A minibinder against an SCP2 domain from Acidimicrobiaceae

The binder covered a largely helical patch on an SCP2 domain-containing protein from Acidimicrobiaceae, a surface of leucine, methionine and phenylalanine side chains interspersed with small and polar residues. The binder had 79 residues and met this patch mainly through its first, second and fourth helices. Every structure here, and every gain, loss or tie, was computed rather than measured.

Target sequence: MGKWLSQEWIDDTKALGGDMPVRPGLGAKINYLVTDGPEGDAQYFWVVEDGRLSDAGLGELEGAELQMTMTYEDARSIQTGSLDANTAFMQGKLKVTGSDMSKLLQLLPITSSPEYRTLETKLAELTEF

Starting binder sequence: MERLFRELVRLVRENPSELMARVAVFLYATTLVREYGLSEEEVRRELRRLARELPGVSPEEAEEMIEAALASLRRYFPN

Predicted complex (target, then binder):
């Protein structure tokens, strides 16, 4: 069981995200900033290529197209499944900025899929919050 | 402007859903306001033009989506 926002959590995310269905042409490079946590701010990144997670890590990725910013509590709620990420986005709790905002629309078929919901459930089961 | 318009229409047509349409309208609104500095009246006109190209969106749904997008934009970028 990996602690949330740790390297083990990243490794679990990569393993599960790599098994997503291929969706040609849909992807983005995404930086995440989680603010106001008990140990301060945390940063991680995802690289999504053709619908699947091709890389992830702690820290900031140079050249990312999107920046996702949310508070620790909102991020925890999303990761545990008690807050829907799309709902959080429309409410301004998940703030999206970046150099290529059309990439957000490329992610939605992925994040709205039943396979993604399964991934979220499995990852939450492996994660110590 | 026209490149983004066409890309948003293409993405929604390839992956149709109410969520896709709503986000497309929001992203276009954001771009029109933040990058092009259009007035609210001009933004509404452009959003209606976009909504007409999105599958399964009635004129009534389009107006609701436009108002939701403008409300979300104010939450994202408060004055």
């Amino acid at each position: 069981m990996g602690k949330w926002l740790s390297q083990e959590w990243i490794d679990d995310t990569k393993a599960l995200g790599g098994d997503m269905p291929v969706r040609p042409g849909l992807g983005a490079k995404i930086n995440y900033l989680v603010t106001d946590g008990p140990e301060g701010d945390a940063q991680y990144f995802w690289v999504v290529e053709d619908g699947r997670l091709s890389d992830a890590g702690l820290g900031e990725l140079e050249g990312a197209e999107l920046q996702m910013t949310m508070t620790y509590e909102d991020a925890r709620s999303i990761q545990t499944g008690s807050l829907d990420a799309n709902t959080a986005f429309m409410q301004g709790k998940l703030k999206v900025t970046g150099s290529d905002m059309s990439k957000l629309l490329q992610l939605l078929p992925i994040t709205s899929s039943p396979e993604y919901r399964t991934l979220e459930t499995k990852l939450a089961e492996l994660t110590e919050f | 402007m026209e490149r983004l318009f066409r890309e948003l229409v293409r993405l929604v047509r390839e992956n149709p859903s109410e969520l896709m349409a709503r986000v497309a309208v929001f992203l276009y609104a954001t771009t029109l306001v933040r990058e092009y500095g259009l007035s609210e009246e001009e933004v509404r006109r452009e959003l209606r033009r976009l909504a007409r190209e999105l599958p399964g969106v009635s004129p009534e749904e389009a107006e609701e989506m436009i108002e939701a997008a403008l409300a979300s934009l104010r939450r994202y970028f408060p004055n």

In the starting model, binder L4, L8 and L11 on helix 1 lay along target S102, L105 and Q106, and binder N15 reached target P109. From helix 2, M20 and V23 shared target L105 and L108, while L19 met target N86, F26 met F89, and L27 met M101 and L104. On helix 4, S72 hydrogen-bonded to the backbone of target M90, and Y76 rested against target G92. Each variant was made from the running best, initially this design, and compared with it. All replacements were in the binder.

The F26Y form was predicted to grip the target less tightly. F26 on helix 2 had leaned on target F89, and the tyrosine variant could not be placed reliably on the target. Tyrosine adds only a hydroxyl, which suggests that a polar tip was costly in these hydrophobic surroundings.

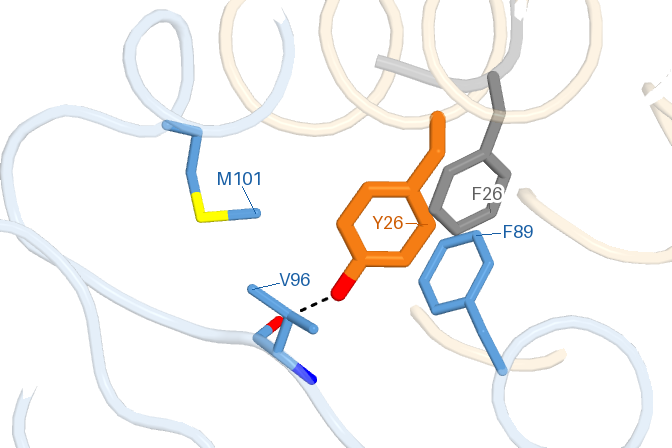
F26Y near target F89, V96 and M101, with the old side chain in gray, the new one in orange and target residues in blue. Each close-up shows one of several predicted models, with close polar atoms joined by dashes; the discussion ignores those that don't recur across predictions.

With R75E, the prediction was for worse binding. R75 on helix 4 had no persistent contact with the target, yet the glutamate variant's position was uncertain. The charge reversal may have disturbed the electrostatics or the helix itself, but the contacts offered no explanation.

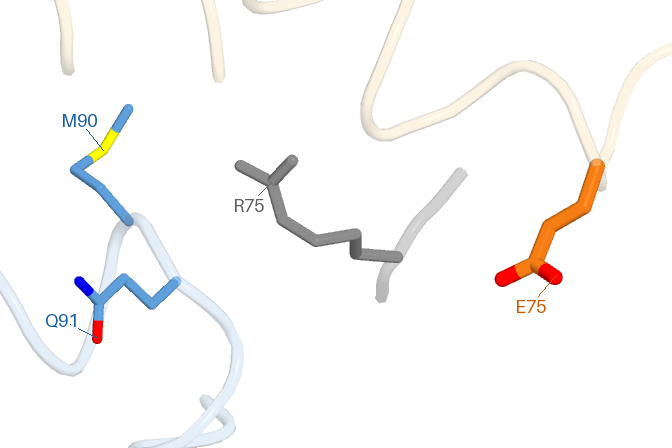
R75E near target M90 and Q91, with the variant laid onto the earlier design's pose.

Predicted binding after L8V was worse than that of the running best. L8 on helix 1 had touched target L105, and with valine no dependable arrangement of the complex emerged. Valine is shorter and less comfortable in a helix, so it may have cost both reach and local stability.

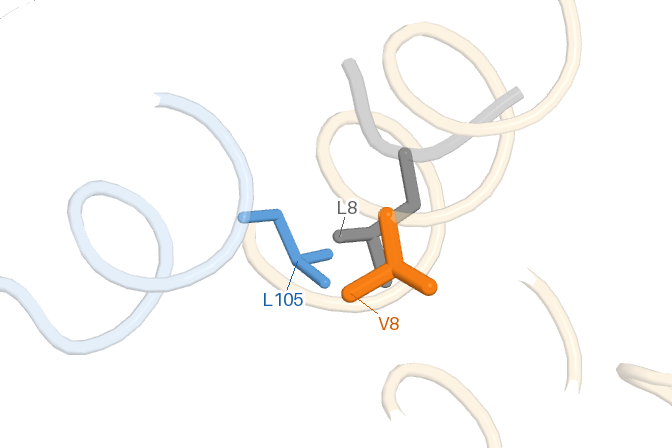
L8V beside target L105.

Next came F26W, modelled to be about as tight a binder as the running best. The tryptophan kept the contact with target F89 and extended to M101. Binder V23 picked up target L104, but the hydrogen bond from binder S72 to target M90 disappeared. There was evidently room for a larger aromatic ring, though gains and losses seemed to cancel, and F26 stayed.

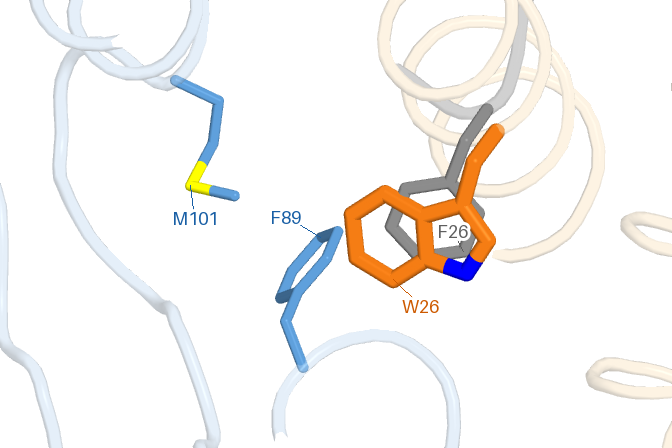
F26W beside target F89 and M101.

The M20I form was expected to hold the target less tightly. M20 on helix 2 had spanned target L105, L108 and P109, whereas the isoleucine variant had no well-defined placement. A flexible, unbranched methionine can drape across such a surface, and a side chain that branches close to the backbone probably could not.

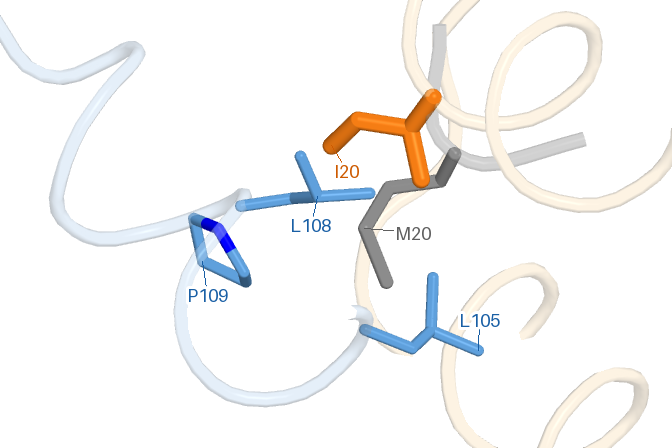
M20I beside target L105, L108 and P109.

For V23M, the model indicated better binding. Valine at this helix 2 position had reached only target L105 and L108. Methionine kept both and added N86, F89 and M90, apparently filling the space between the target's leucines and the helix carrying F89. V23M was carried forward into the running best.

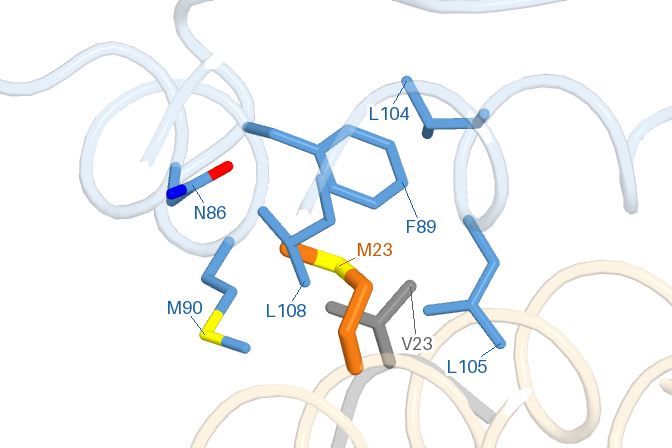
V23M among target N86, F89, M90, L104, L105 and L108.

After T30M, predicted binding was far better than that of the running best. T30, further along helix 2, had made no lasting contact, but methionine reached target F89. Binder F77 also came against target G92, while binder M23 gave up target M90 and binder L27 gave up target L105. Exchanging a short polar side chain for a long hydrophobic one plausibly buried F89 more completely. The running best now carried V23M+T30M.

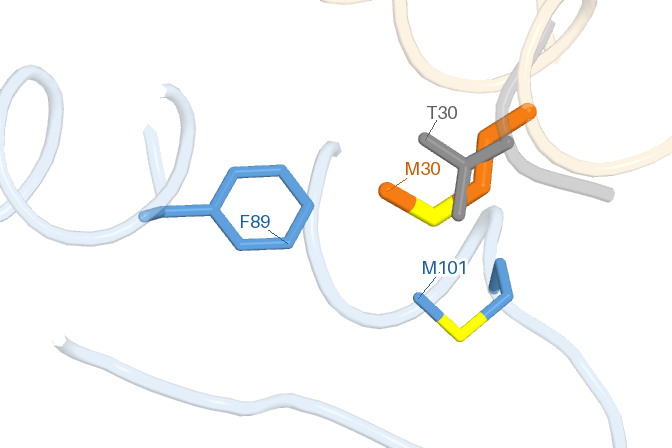
T30M near target F89 and M101.

The pair L27R+F77Y gave a far looser predicted binder than the running best. L27 on helix 2 had covered target F89 and M101, and F77, in the loop after helix 4, had touched target G92. With both replaced, the binder could not be positioned with any certainty. Burying an arginine against hydrophobic side chains would be expensive, though this variant could not separate the two replacements.

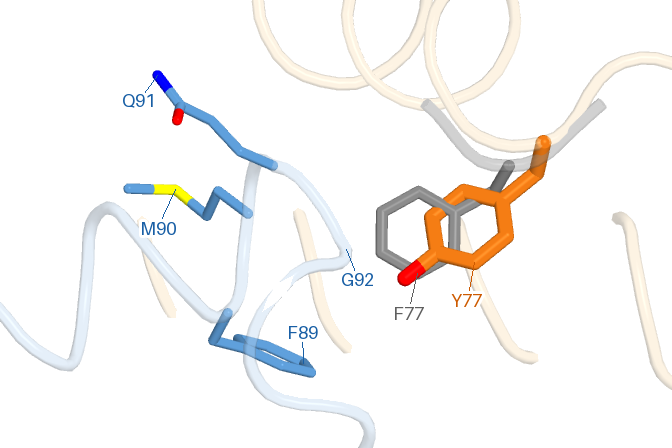
F77Y near target F89, M90, Q91 and G92, with the variant laid onto the earlier design's pose.

The L8E+F77L form was predicted to grip far less tightly. L8 had been touching target S102 and L105, and glutamate retained only L105, while leucine at 77 no longer held on to target G92. Binder E7 lost target S102, the S72 hydrogen bond broke, and binder Y76 moved from target Q91 to F89, although binder L27 regained target L105. A charge against a leucine and the loss of a flat ring against a glycine were both plausible liabilities, and their shares were unresolved.

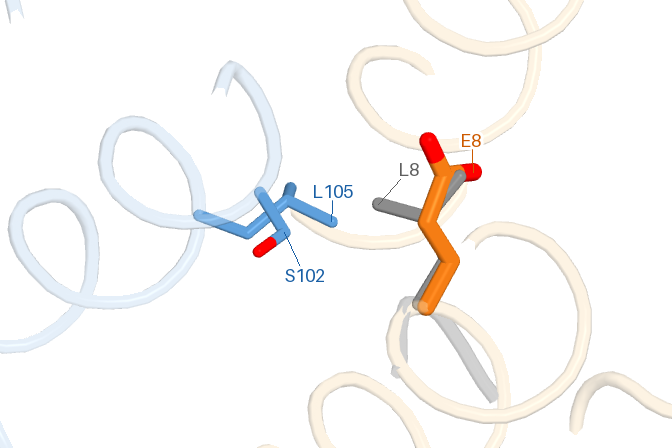
L8E beside target S102 and L105.

With F26T, the computed result was much worse binding. Phenylalanine had been covering target F89 and M90, and threonine kept only M90. Binder Y76 shifted from target Q91 to G92 and K95, and binder F77 left G92. Together with the tyrosine and tryptophan variants, this suggested that position 26 needed a broad ring against F89, without a hydroxyl at its tip.

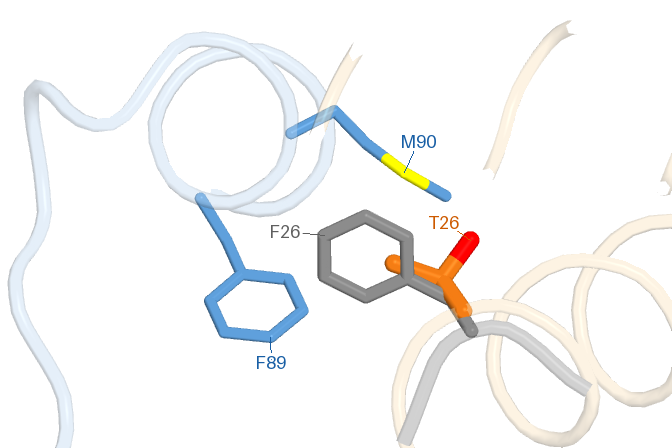
F26T beside target F89 and M90.

Binding after the reversion M23V was predicted to fall below that of the running best. Valine retained target L105 and L108 but let go of N86 and F89, and binder L8 lost target L105. The longer side chain therefore still seemed to matter with M30 in place.

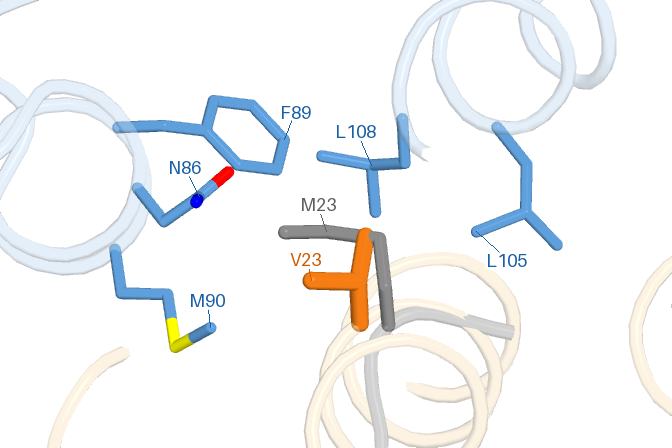
M23V among target N86, F89, M90, L105 and L108.

The next variant, L19G, was modelled as a far looser binder. L19 on helix 2 had been resting on target L108, a contact glycine could not make. The binder shifted on the target, so that M23 gained target M90 while L4, E7 and L8 all came away from target S102. Glycine removes hydrophobic surface and destabilizes helices, and either effect might have unsettled the interface this widely.

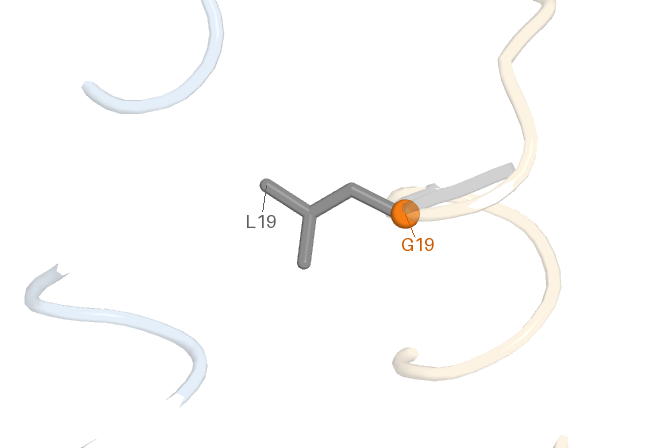
L19G, with the old binder laid onto the new pose and no target residue close enough to be drawn.

The L4R+M23A form was expected to hold on far less tightly. L4 on helix 1 had touched target S102, and M23 had bridged target N86, F89, L105 and L108. The variant yielded no trustworthy model of the complex. Alanine would leave a gap at the center of the interface, in line with the valine results, but the arginine may also have contributed.

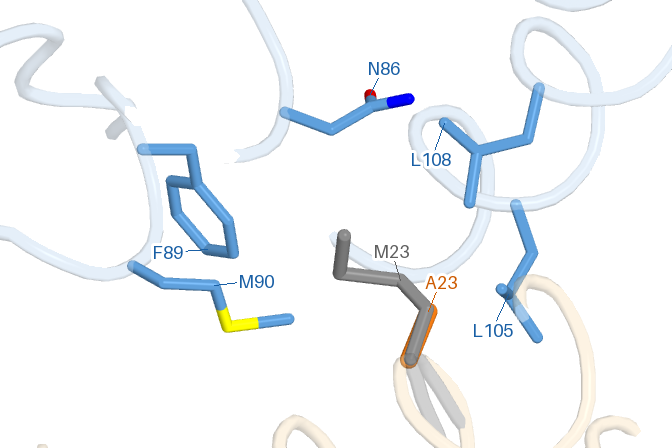
M23A among target N86, F89, M90, L105 and L108.

For Y76W, the prediction was worse binding. Y76 on helix 4 had been touching target Q91. Tryptophan instead met target F89, G92, K95 and V96, hydrogen-bonded to the F89 backbone, and made a hydrogen bond from its own backbone to K95. Meanwhile binder M23 lost target N86, binder M30 lost target F89, and the S72 hydrogen bond to target M90 vanished. The bulky ring seemed to win its contacts at the expense of more valuable ones.

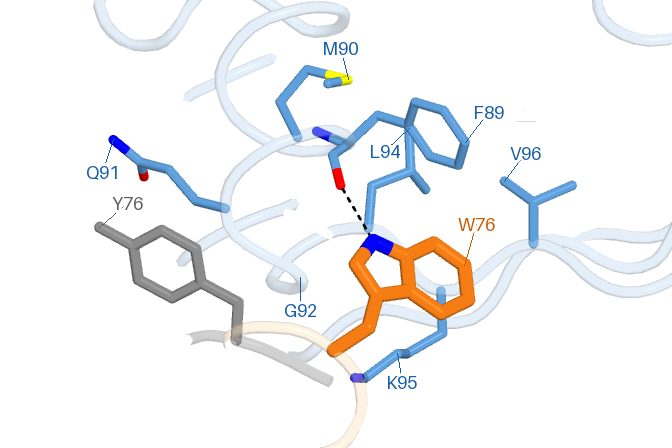
Y76W among target F89, M90, Q91, G92, L94, K95 and V96.

After L11A, computed binding was far worse than that of the running best. L11 on helix 1 had covered target S102, L105 and Q106, and alanine reached only L105. Binder E7 also lost target S102. Since alanine suits helices well, the loss probably came from the missing hydrophobic bulk.

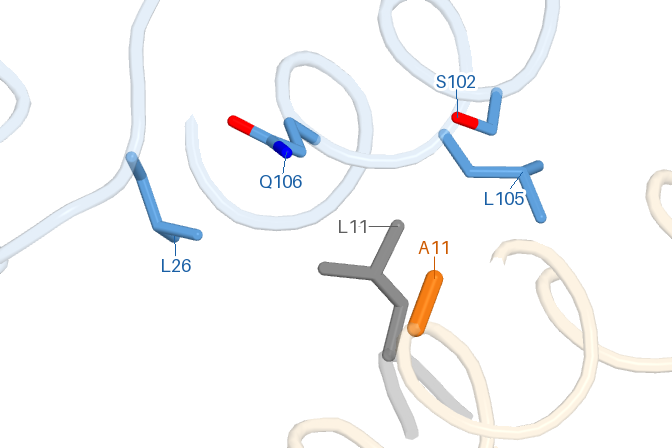
L11A near target L26, S102, L105 and Q106.

The pair E2S+F77Y gave a tighter predicted binder than the running best, and both replacements were kept. Position 2, in the binder's N-terminal loop, made no regular contact as either glutamate or serine. Tyrosine at 77 preserved the contact with target G92 and added a hydrogen bond to the backbone of target F89. That bond was an appealing explanation, although neither replacement was tested alone. The result also pointed to L27R as the likelier cause of the earlier L27R+F77Y loss.

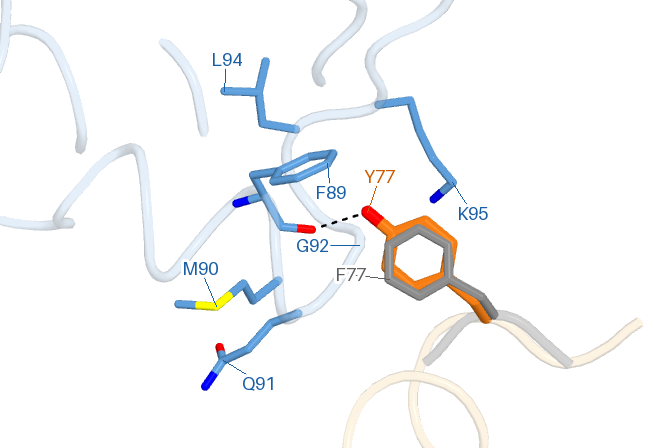
F77Y among target F89, M90, Q91, G92, L94 and K95.

This last variant was the overall best. It carried E2S+V23M+T30M+F77Y, had a confidently modelled interface, and was predicted to bind far better than the starting design.

Final binder sequence: MSRLFRELVRLVRENPSELMARMAVFLYAMTLVREYGLSEEEVRRELRRLARELPGVSPEEAEEMIEAALASLRRYYPN

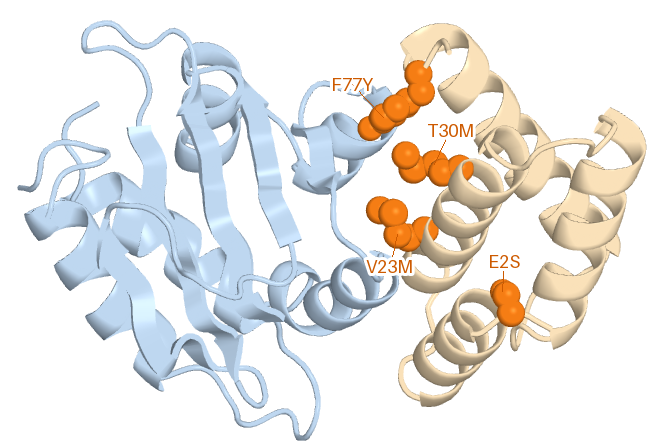
The whole final complex, with the target in pale blue, the binder in pale orange and the side chains that differ from the start as orange spheres.

Overall, the predictions favored continuous hydrophobic cover from target F89 across to L105 and L108, supplied chiefly by binder helix 2. Around F89 they favored long, flexible methionines at binder positions 23 and 30, phenylalanine or tryptophan at 26, and probably the original leucine at 27. Along target S102 to P109 they favored full-sized leucines at binder positions 8, 11 and 19 and methionine at 20. At the edge, the best model used binder S72 and Y77 to hydrogen-bond to the backbone of target M90 and F89, with binder Y76 against target Q91.

The predictions disfavored shortening the hydrophobic side chains, putting valine or isoleucine where a longer reach was needed, and placing a hydroxyl-bearing residue at binder position 26. Charges at binder positions 4, 8 and 27 appeared only in losing pairs and so remained suspect, while the charge reversal at 75 was disfavored even without a direct contact. Extra bulk was favored where it filled open space beside F89, but not at binder position 76, where it came at the cost of contacts already in place.